Reshaping a helical minibinder against molybdopterin synthase

The starting design was a 77-residue minibinder, modelled with two helices lying against the catalytic subunit of molybdopterin synthase from a Leptospiraceae bacterium. Every structure and verdict here came from computation, and no affinity was measured.

Target sequence: MKPFETAVKNPTIYARISDQALDSGELDRFCADDDRSGGQVLFRGVVRGSADGRAVARLEYEVHEAIAVNTMRTILQEVAASSALHFAGAIHRGGVVLPGQPAVLVLTAARHRRAAYQANEAIIHRIKHEAPIWKKEVFVDGTHRWGHNCEH

Starting binder: NKEELRKRLKRLKKEEDRLNEKYERQPKKFIRLYDSGLSNEELQRALKKQIAFKKSFDKEQARIDREIREVRRRLAQ

Structure prediction before any mutation:
């Protein structure tokens, strides 16, 4: 193992809550011209048109921006440190999100792809379980349920 | 017996409604508490409680969803 290949660096961390459509370019700009990161992974969590056989009209996210950003930043920082990431960023929607629209983006950048992939999955898992972001699924039939984190 | 299955489905949907009602006020209650000016210690306790609540709710909602799917599957036979 070569010391400089495993050196921990100060990763760039970016976290935001948006009430508007998500744009991956907001994250991609942090990795522009990055010749250190051979692995960059973007996760796009998109609202599906159905859940458990029920047609989804929309999702409604209840969120307080400051709390959610602070929690997301903590998660990103911790995972970036443990995974030697160069960049870790996440943007989550607040408010109404329609089927086909992204609700969350997570971008991770690391020297090699395995670390970027593993960190990306860990970040989205922790955001879903730890961040004070609450999802309400509203169905076409007018009923609703508060969403749960499904790990089928 | 399909009549028993329909009765169970009705009870499960009522259970889901009660669970949704419990959760309905949690996001706004948490946000109002935060806006009231928590100390760091109070905030950490509140965050831990909301994580625990979210985990418990996810488990119970998943159970209800699974049981409803099973009842609907049997009613369709």
């Amino acid at each position: 193992m070569k010391p400089f290949e495993t050196a921990v660096k100060n990763p760039t961390i970016y976290a935001r809550i948006s009430d508007q459509a998500l744009d991956s370019g907001e994250l991609d700009r942090f990795c522009a011209d990055d010749d250190r990161s051979g692995g960059q992974v973007l996760f796009r969590g998109v609202v599906r048109g159905s859940a458990d056989g029920r047609a989804v009209a929309r999702l409604e996210y209840e969120v307080h921006e400051a709390i959610a950003v602070n929690t997301m930043r903590t998660i990103l920082q911790e995972v970036a440190a443990s995974s030697a990431l160069h960049f870790a960023g996440a943007i989550h929607r607040g408010g109404v999100v329609l089927p086909g629209q992204p609700a969350v983006l997570v971008l991770t950048a690391a020297r090699h792809r395995r670390a970027a992939y593993q960190a990306n999955e860990a970040i989205i898992h922790r955001i879903k379980h730890e961040a004070p972001i609450w999802k309400k699924e509203v169905f076409v039939d007018g009923t609703h349920r508060w969403g749960h984190n499904c790990e089928h | 017996n399909k009549e028993e299955l329909r009765k169970r489905l009705k009870r499960l949907k009522k259970e889901e409604d009660r669970l949704n009602e419990k959760y309905e006020r949690q996001p706004k209650k948490f946000i109002r508490l935060y806006d009231s000016g928590l100390s760091n210690e109070e905030l950490q306790r509140a965050l831990k409680k909301q994580i625990a609540f979210k985990k418990s709710f996810d488990k119970e909602q998943a159970r209800i969803d699974r049981e409803i799917r099973e009842v609907r599957r049997r009613l369709a036979q």

The binder's first helix ran across the target's strand residues Trp134 and Trp146 toward His64 and Ile67. Its second helix followed the target's backbone from Lys128 to Ile133, then passed the loop carrying His148 and Asn149. Mutations were always made in the binder, on whichever design was the current lead.

Design 1. Ile51Thr/Lys55Tyr changed the second helix, where Ile51 had rested against target Glu130 and Lys55 had lacked a lasting partner. In this variant, the predicted bond with the target was far stronger than in the starting design, and it became the current lead. Thr51 hydrogen-bonded to the backbone of target His129, while Tyr55 lay against target His125 and His129 and hydrogen-bonded to the former. A small hydroxyl group and a polar aromatic ring plausibly suited this histidine-bearing helix, though their contributions could not be separated.

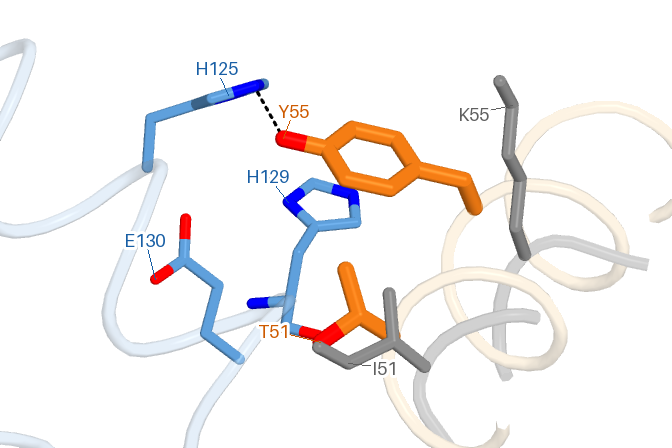
Ile51Thr/Lys55Tyr beside target His125, His129 and Glu130, with old side chains gray, new ones orange and target residues blue. Here and below, any dashes link polar atoms that lie close in one sampled model; the description keeps to bonds found in a majority of the models.

Design 2. Asn20Glu/Tyr23Phe altered Asn20, which only grazed target Arg145 and Trp146, and Tyr23, which leaned on target Trp134 and Trp146. The pair was predicted to leave complex formation essentially unaffected, so the lead stayed. Glu20 remained marginal, and Phe23 met both tryptophans, suggesting that the ring mattered more here than its hydroxyl.

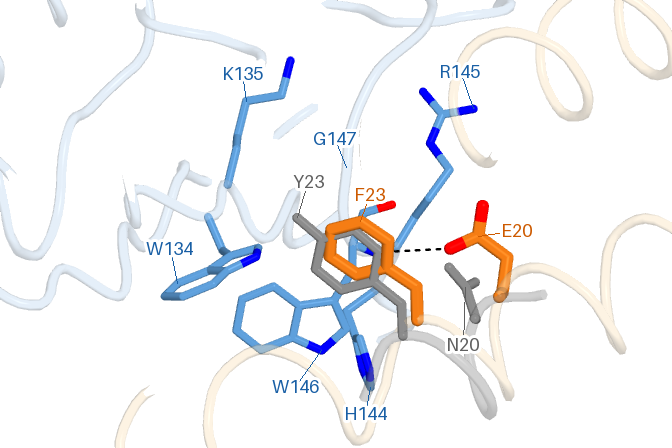
Asn20Glu/Tyr23Phe near target Trp134, Lys135 and His144 through Gly147.

Design 3. Phe30Asn/Gln61Leu replaced the binder's Phe30, which sat against target Trp134, and Gln61, which sat against target His148. Where these mutations were made, predicted affinity fell steeply, and they were dropped. The model could not place the binder reliably, so no new contacts could be read. Trading a broad ring for a small amide may have left the tryptophan poorly covered, but this design alone could not assign blame.

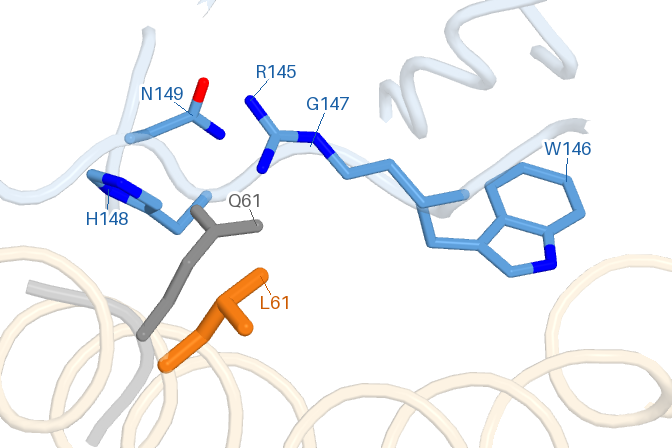
Gln61Leu beside the target stretch from Arg145 to Asn149.

Design 4. Ile31Asn/Gln61Leu paired the same leucine with a change at Ile31, which had touched target His64 and Trp134. With both present, the binder's hold was expected to stay about the same, and the lead was kept. Asn31 merely brushed target His64, while Leu61 still lay against target His148. Since leucine was tolerated here, Phe30Asn became the likelier cause of the previous loss.

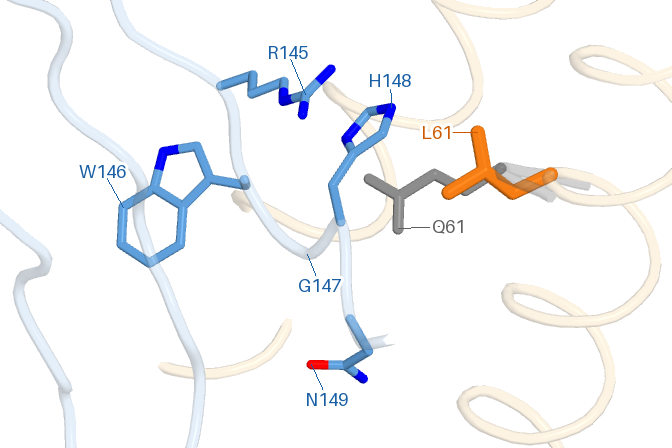
Gln61Leu with target Arg145, Trp146, Gly147, His148 and Asn149.

Design 5. Lys28Gly/Asp58Glu removed Lys28's faint contact with target Glu62 and lengthened Asp58, which had formed a salt bridge with target Lys128. The variant's computed bond was about as strong as the lead's, and it was not adopted. Gly28 had no regular partner. Glu58 instead hydrogen-bonded to target His129 and touched target Asn149, perhaps exchanging one polar interaction for another of similar worth.

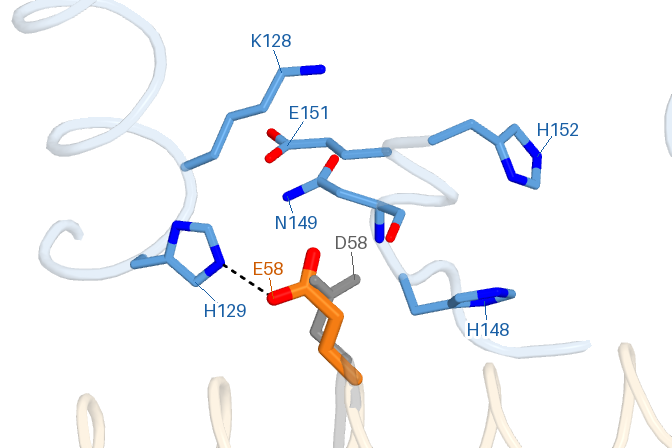
Asp58Glu among target Lys128, His129, His148, Asn149, Glu151 and His152.

Design 6. Pro27Gly/Gln61Asp changed Pro27, which had nestled against target Trp134 and Trp146, and Gln61, still beside target His148. The pair likely favored complex formation, by the prediction, and this became the current lead. Asp61 hydrogen-bonded to target His148, His152 and the backbone of Asn149, as befits a short carboxylate among hydrogen-bond donors. Gly27 scarcely reached target Trp134, but the binder's Phe53 now met that ring, and Tyr23 hydrogen-bonded to the backbone of target Lys135. Removing proline may have let the helix settle differently, so either mutation could have contributed.

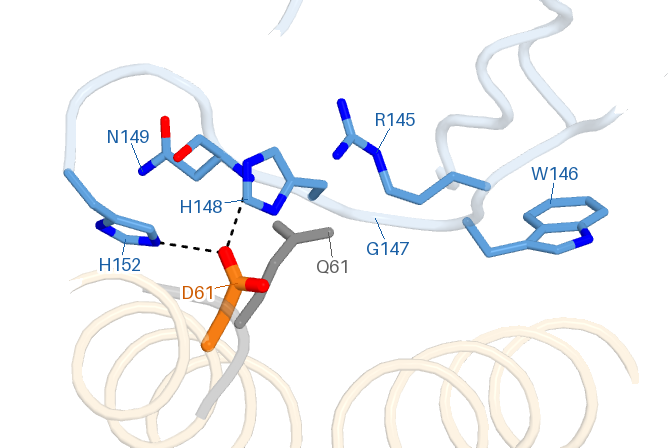
Gln61Asp beside target Arg145 through Asn149 and His152.

Design 7. Asn20Ser/Gln26Met altered Asn20, now resting on target Trp146, and Gln26, which had no consistent target contact. Where these were made, modelled affinity climbed, and both were carried into a new lead. Ser20 hydrogen-bonded to the backbone of target Trp146, and the binder's Glu16 gained a salt bridge with target Arg145. Met26 stayed clear of the target. A short hydroxyl fitting close to the strand was the more visible explanation, although methionine's preference for helices might also have helped.

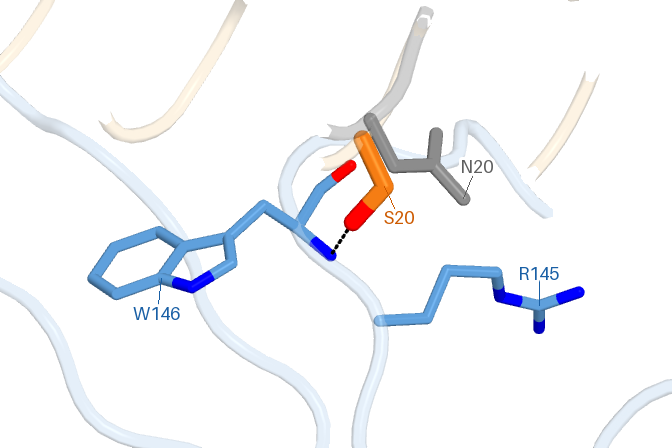
Asn20Ser next to target Arg145 and Trp146.

Design 8. Ser20Trp/Asp65His replaced that backbone-bonded serine along with Asp65, which touched target His148 and His152 but sat near the like charge of target Asp52. With these mutations, the binder's hold was predicted to loosen, and the lead stood. Trp20 lay over target Arg145 and Trp146 without the backbone bond, and His65 turned to hydrogen-bond with target Asp52. The binder's Tyr23 lost contact with target Trp146 and Gly147, and Phe57 also left that glycine. The bulky indole may have crowded the strand, or leaving the histidines may have cost more than relieving the repulsion gained.

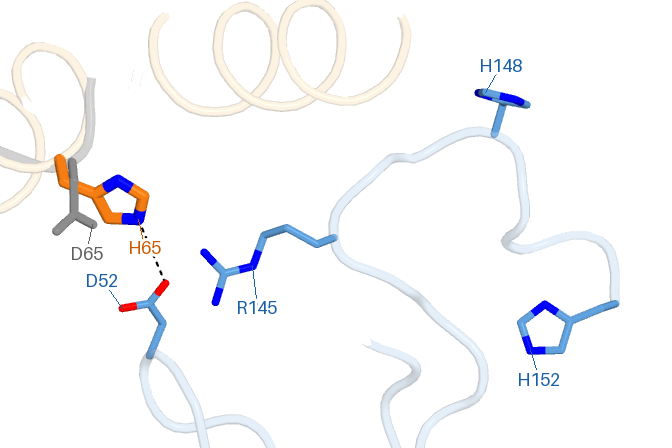
Asp65His among target Asp52, Arg145, His148 and His152.

Design 9. Ile31Met/Ala62Ser changed Ile31, which touched target Glu62, His64 and Trp134, and the binder's Ala62, which lay against target His152 and bonded to it through its own backbone. This variant's predicted bond matched the lead's, so neither mutation was kept. Met31 reached target Val63, His64 and Trp134, while Ser62 stayed against the histidine without the hydrogen bond. Having accepted both asparagine and methionine, position 31 appeared undemanding.

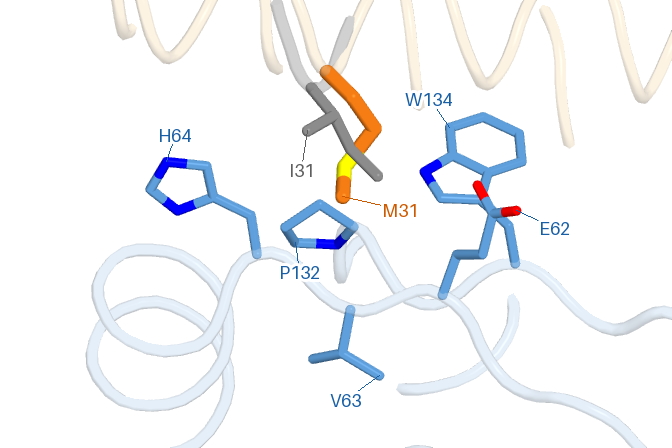
Ile31Met near target Glu62, Val63, His64, Pro132 and Trp134.

Design 10. Glu24Lys/Phe57His reversed the charge of Glu24, which lay along target Trp146 and hydrogen-bonded to it, and replaced Phe57, which covered target Gly147. The prediction left complex formation about as favorable as before, and the lead was unchanged. Lys24 kept contact with the tryptophan but lost the hydrogen bond, and His57 bonded to the glycine's backbone. Glycine leaves the main chain exposed, which may have let either flat ring sit there.

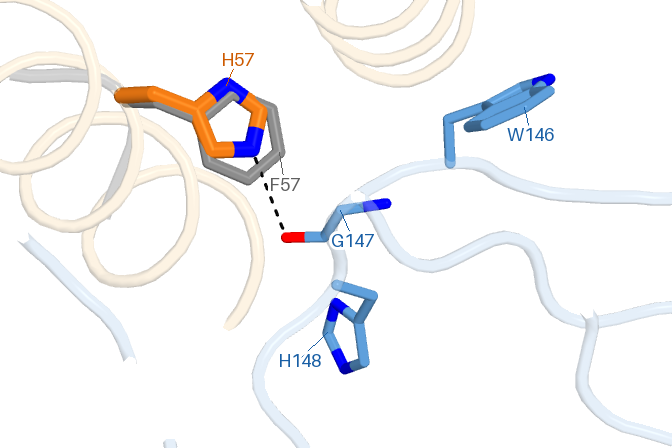
Phe57His beside target Trp146, Gly147 and His148.

Design 11. Glu16Ser/Arg69His altered Glu16, which paired with target Arg145 while lying near the similarly charged target Asp52, and Arg69, which just skimmed target His152. Predicted affinity was preserved, and the lead remained. Neither new residue kept a regular contact. These positions seemed peripheral, and the attraction and repulsion at Glu16 may have roughly cancelled.

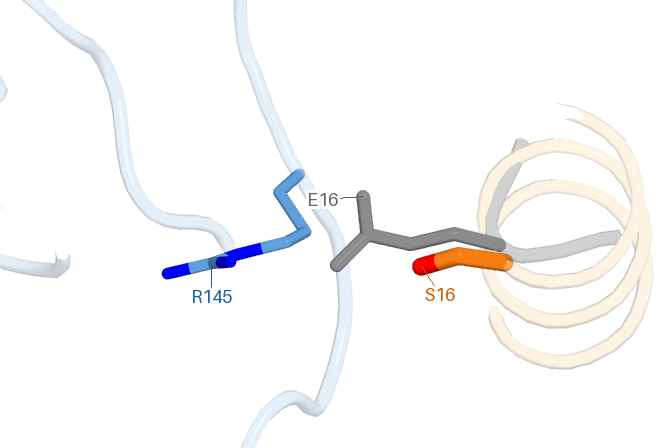
Glu16Ser near target Arg145.

Design 12. Glu16Trp/Glu24Met replaced the glutamates that engaged target Arg145 and Trp146, respectively. With both mutations present, the binder was expected to hold about as firmly, and they were set aside. Trp16 found target His148, and Met24 lay against target Trp146, while the binder's Asp61 and Asp65 lost their close fit to target His152. The added nonpolar contact may simply have offset what was lost.

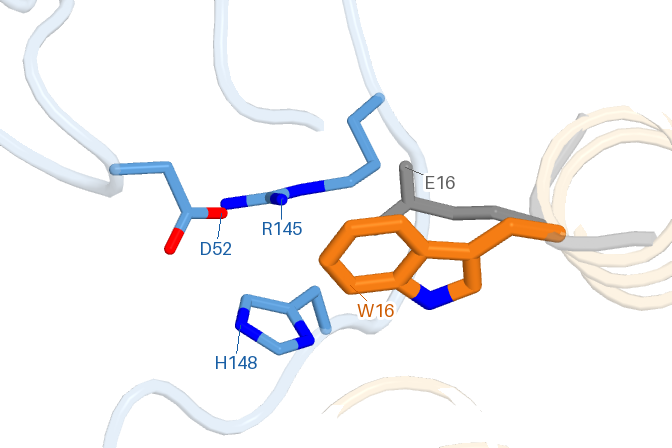
Glu16Trp among target Asp52, Arg145 and His148.

Design 13. Glu24Arg/Arg72Lys again changed the glutamate on target Trp146, together with Arg72, which was only lightly in touch with target Asp52. The modelled bond was as strong as in the lead, which stayed in place. Arg24 rested on the tryptophan, and Lys72 had no lasting contact. Glutamate, lysine, methionine and arginine had all served at position 24, suggesting that a long side chain sufficed regardless of charge.

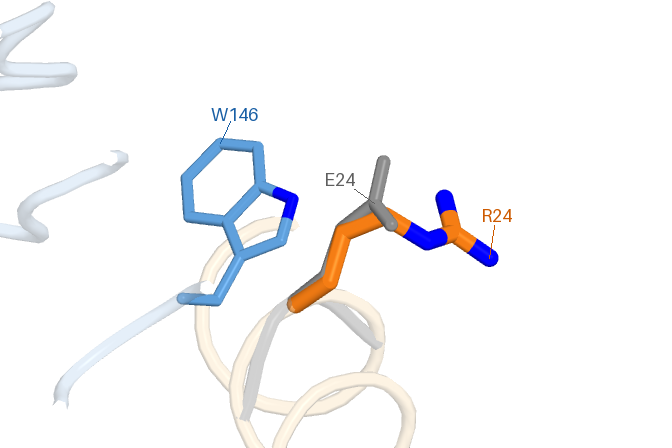
Glu24Arg against target Trp146.

Design 14. Phe30Met/Phe57Leu exchanged the binder's rings on target Trp134 and Gly147 for nonaromatic side chains. The pair was predicted to disfavor complex formation strongly and was discarded. The binder shifted position: Met30 still touched target Trp134, but Leu57 lost the target, and Tyr23 left both target Trp134 and the Lys135 backbone. The rings may have braced the two helices in place, although neither mutation was tested alone.

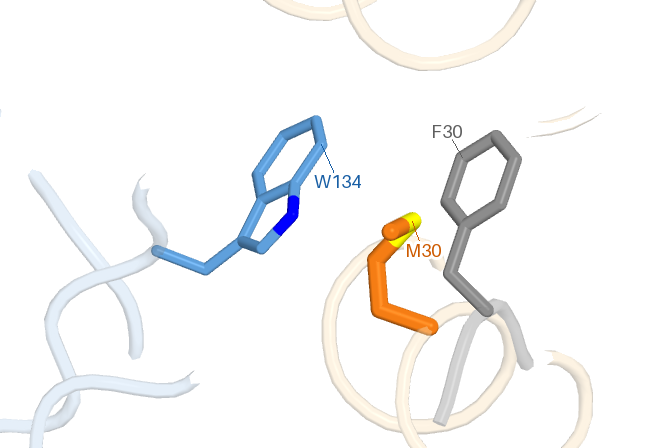
Phe30Met beside target Trp134, with the old binder laid onto the new pose.

Design 15. Phe30Leu/Asp58Asn changed the ring on target Trp134 and neutralized the aspartate paired with target Lys128. Here computed affinity was maintained, and the lead did not change. Leu30 kept contact with the tryptophan, and Asn58 hydrogen-bonded to target His129, as glutamate had. Apparently neither that salt bridge nor aromaticity at position 30 was essential, which cast more suspicion on Phe57Leu in the preceding design.

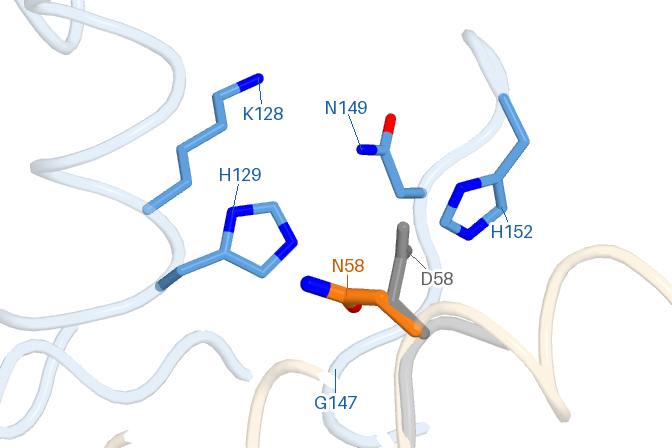
Asp58Asn among target Lys128, His129, Gly147, Asn149 and His152.

Design 16. Phe30His/Leu47His replaced Phe30 on target Trp134 and Leu47, which loosely bordered target Ile67, Thr71 and Glu130. With these present, the predicted hold stayed level, and neither was taken forward. His30 only grazed the tryptophan, while His47 hydrogen-bonded to target Thr71 and the Glu130 backbone. The binder's Tyr55 and Gln50 lost hydrogen bonds to target His125 and the Ala131 backbone, respectively, so gains and losses perhaps balanced. The contacts did not explain why histidine was tolerated at position 30 when asparagine apparently was not.

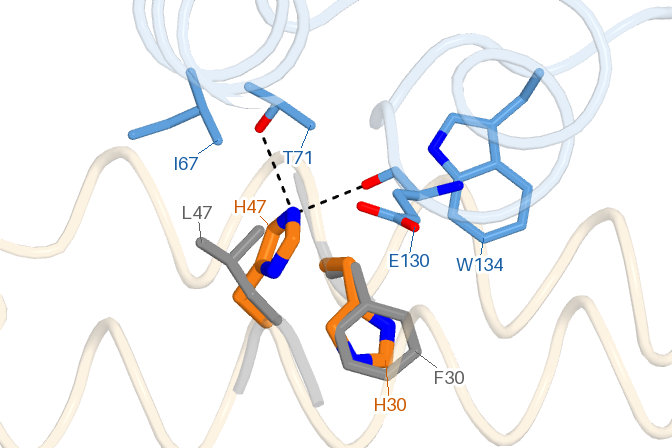
Phe30His/Leu47His near target Ile67, Thr71, Glu130 and Trp134.

The best overall was design 7, carrying Asn20Ser/Gln26Met/Pro27Gly/Ile51Thr/Lys55Tyr/Gln61Asp. Its interface was modelled with confidence, and its predicted binding was far better than that of the start.

Final binder: NKEELRKRLKRLKKEEDRLSEKYERMGKKFIRLYDSGLSNEELQRALKKQTAFKYSFDKEDARIDREIREVRRRLAQ

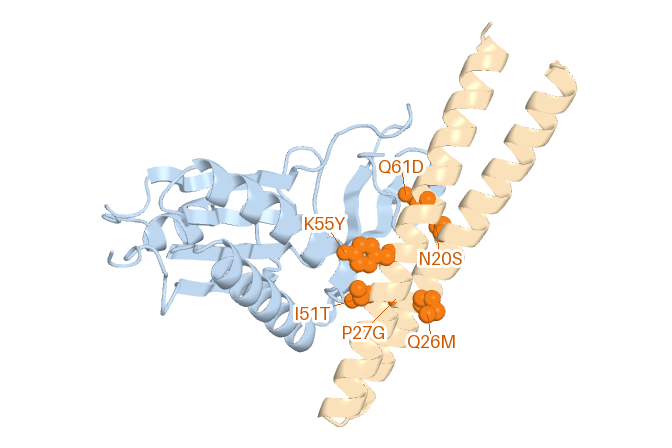
The whole final complex, with the target pale blue, the binder pale orange and side chains that differ from the start as orange spheres.

The predictions favored a binder that surrounded target Trp134 and Trp146 with nonpolar surface: a ring at binder position 23, phenylalanine or leucine at 30, Phe53, and a long side chain at 24. The binder's Gln50 and Lys54 bonded to the target backbone between Lys128 and Ile133, and Tyr34 covered target His64, Ile67 and Pro132, though these three and Phe53 were never varied. The improved models offered polar partners to the target's histidines, with Tyr55 at His125 and His129 and Asp61 at His148 and His152. They also placed a small serine at binder position 20 against the target's strand. These arrived alongside Thr51, Gly27 and Met26, respectively, so the credit belonged to each pair.

The predictions also favored keeping a flat ring at binder position 57, over target Gly147. They argued against asparagine at 30, methionine at 30 combined with leucine at 57, and tryptophan at 20 combined with histidine at 65. Changing the charges at binder positions 16, 24, 28, 58 and 69 brought no clear predicted benefit.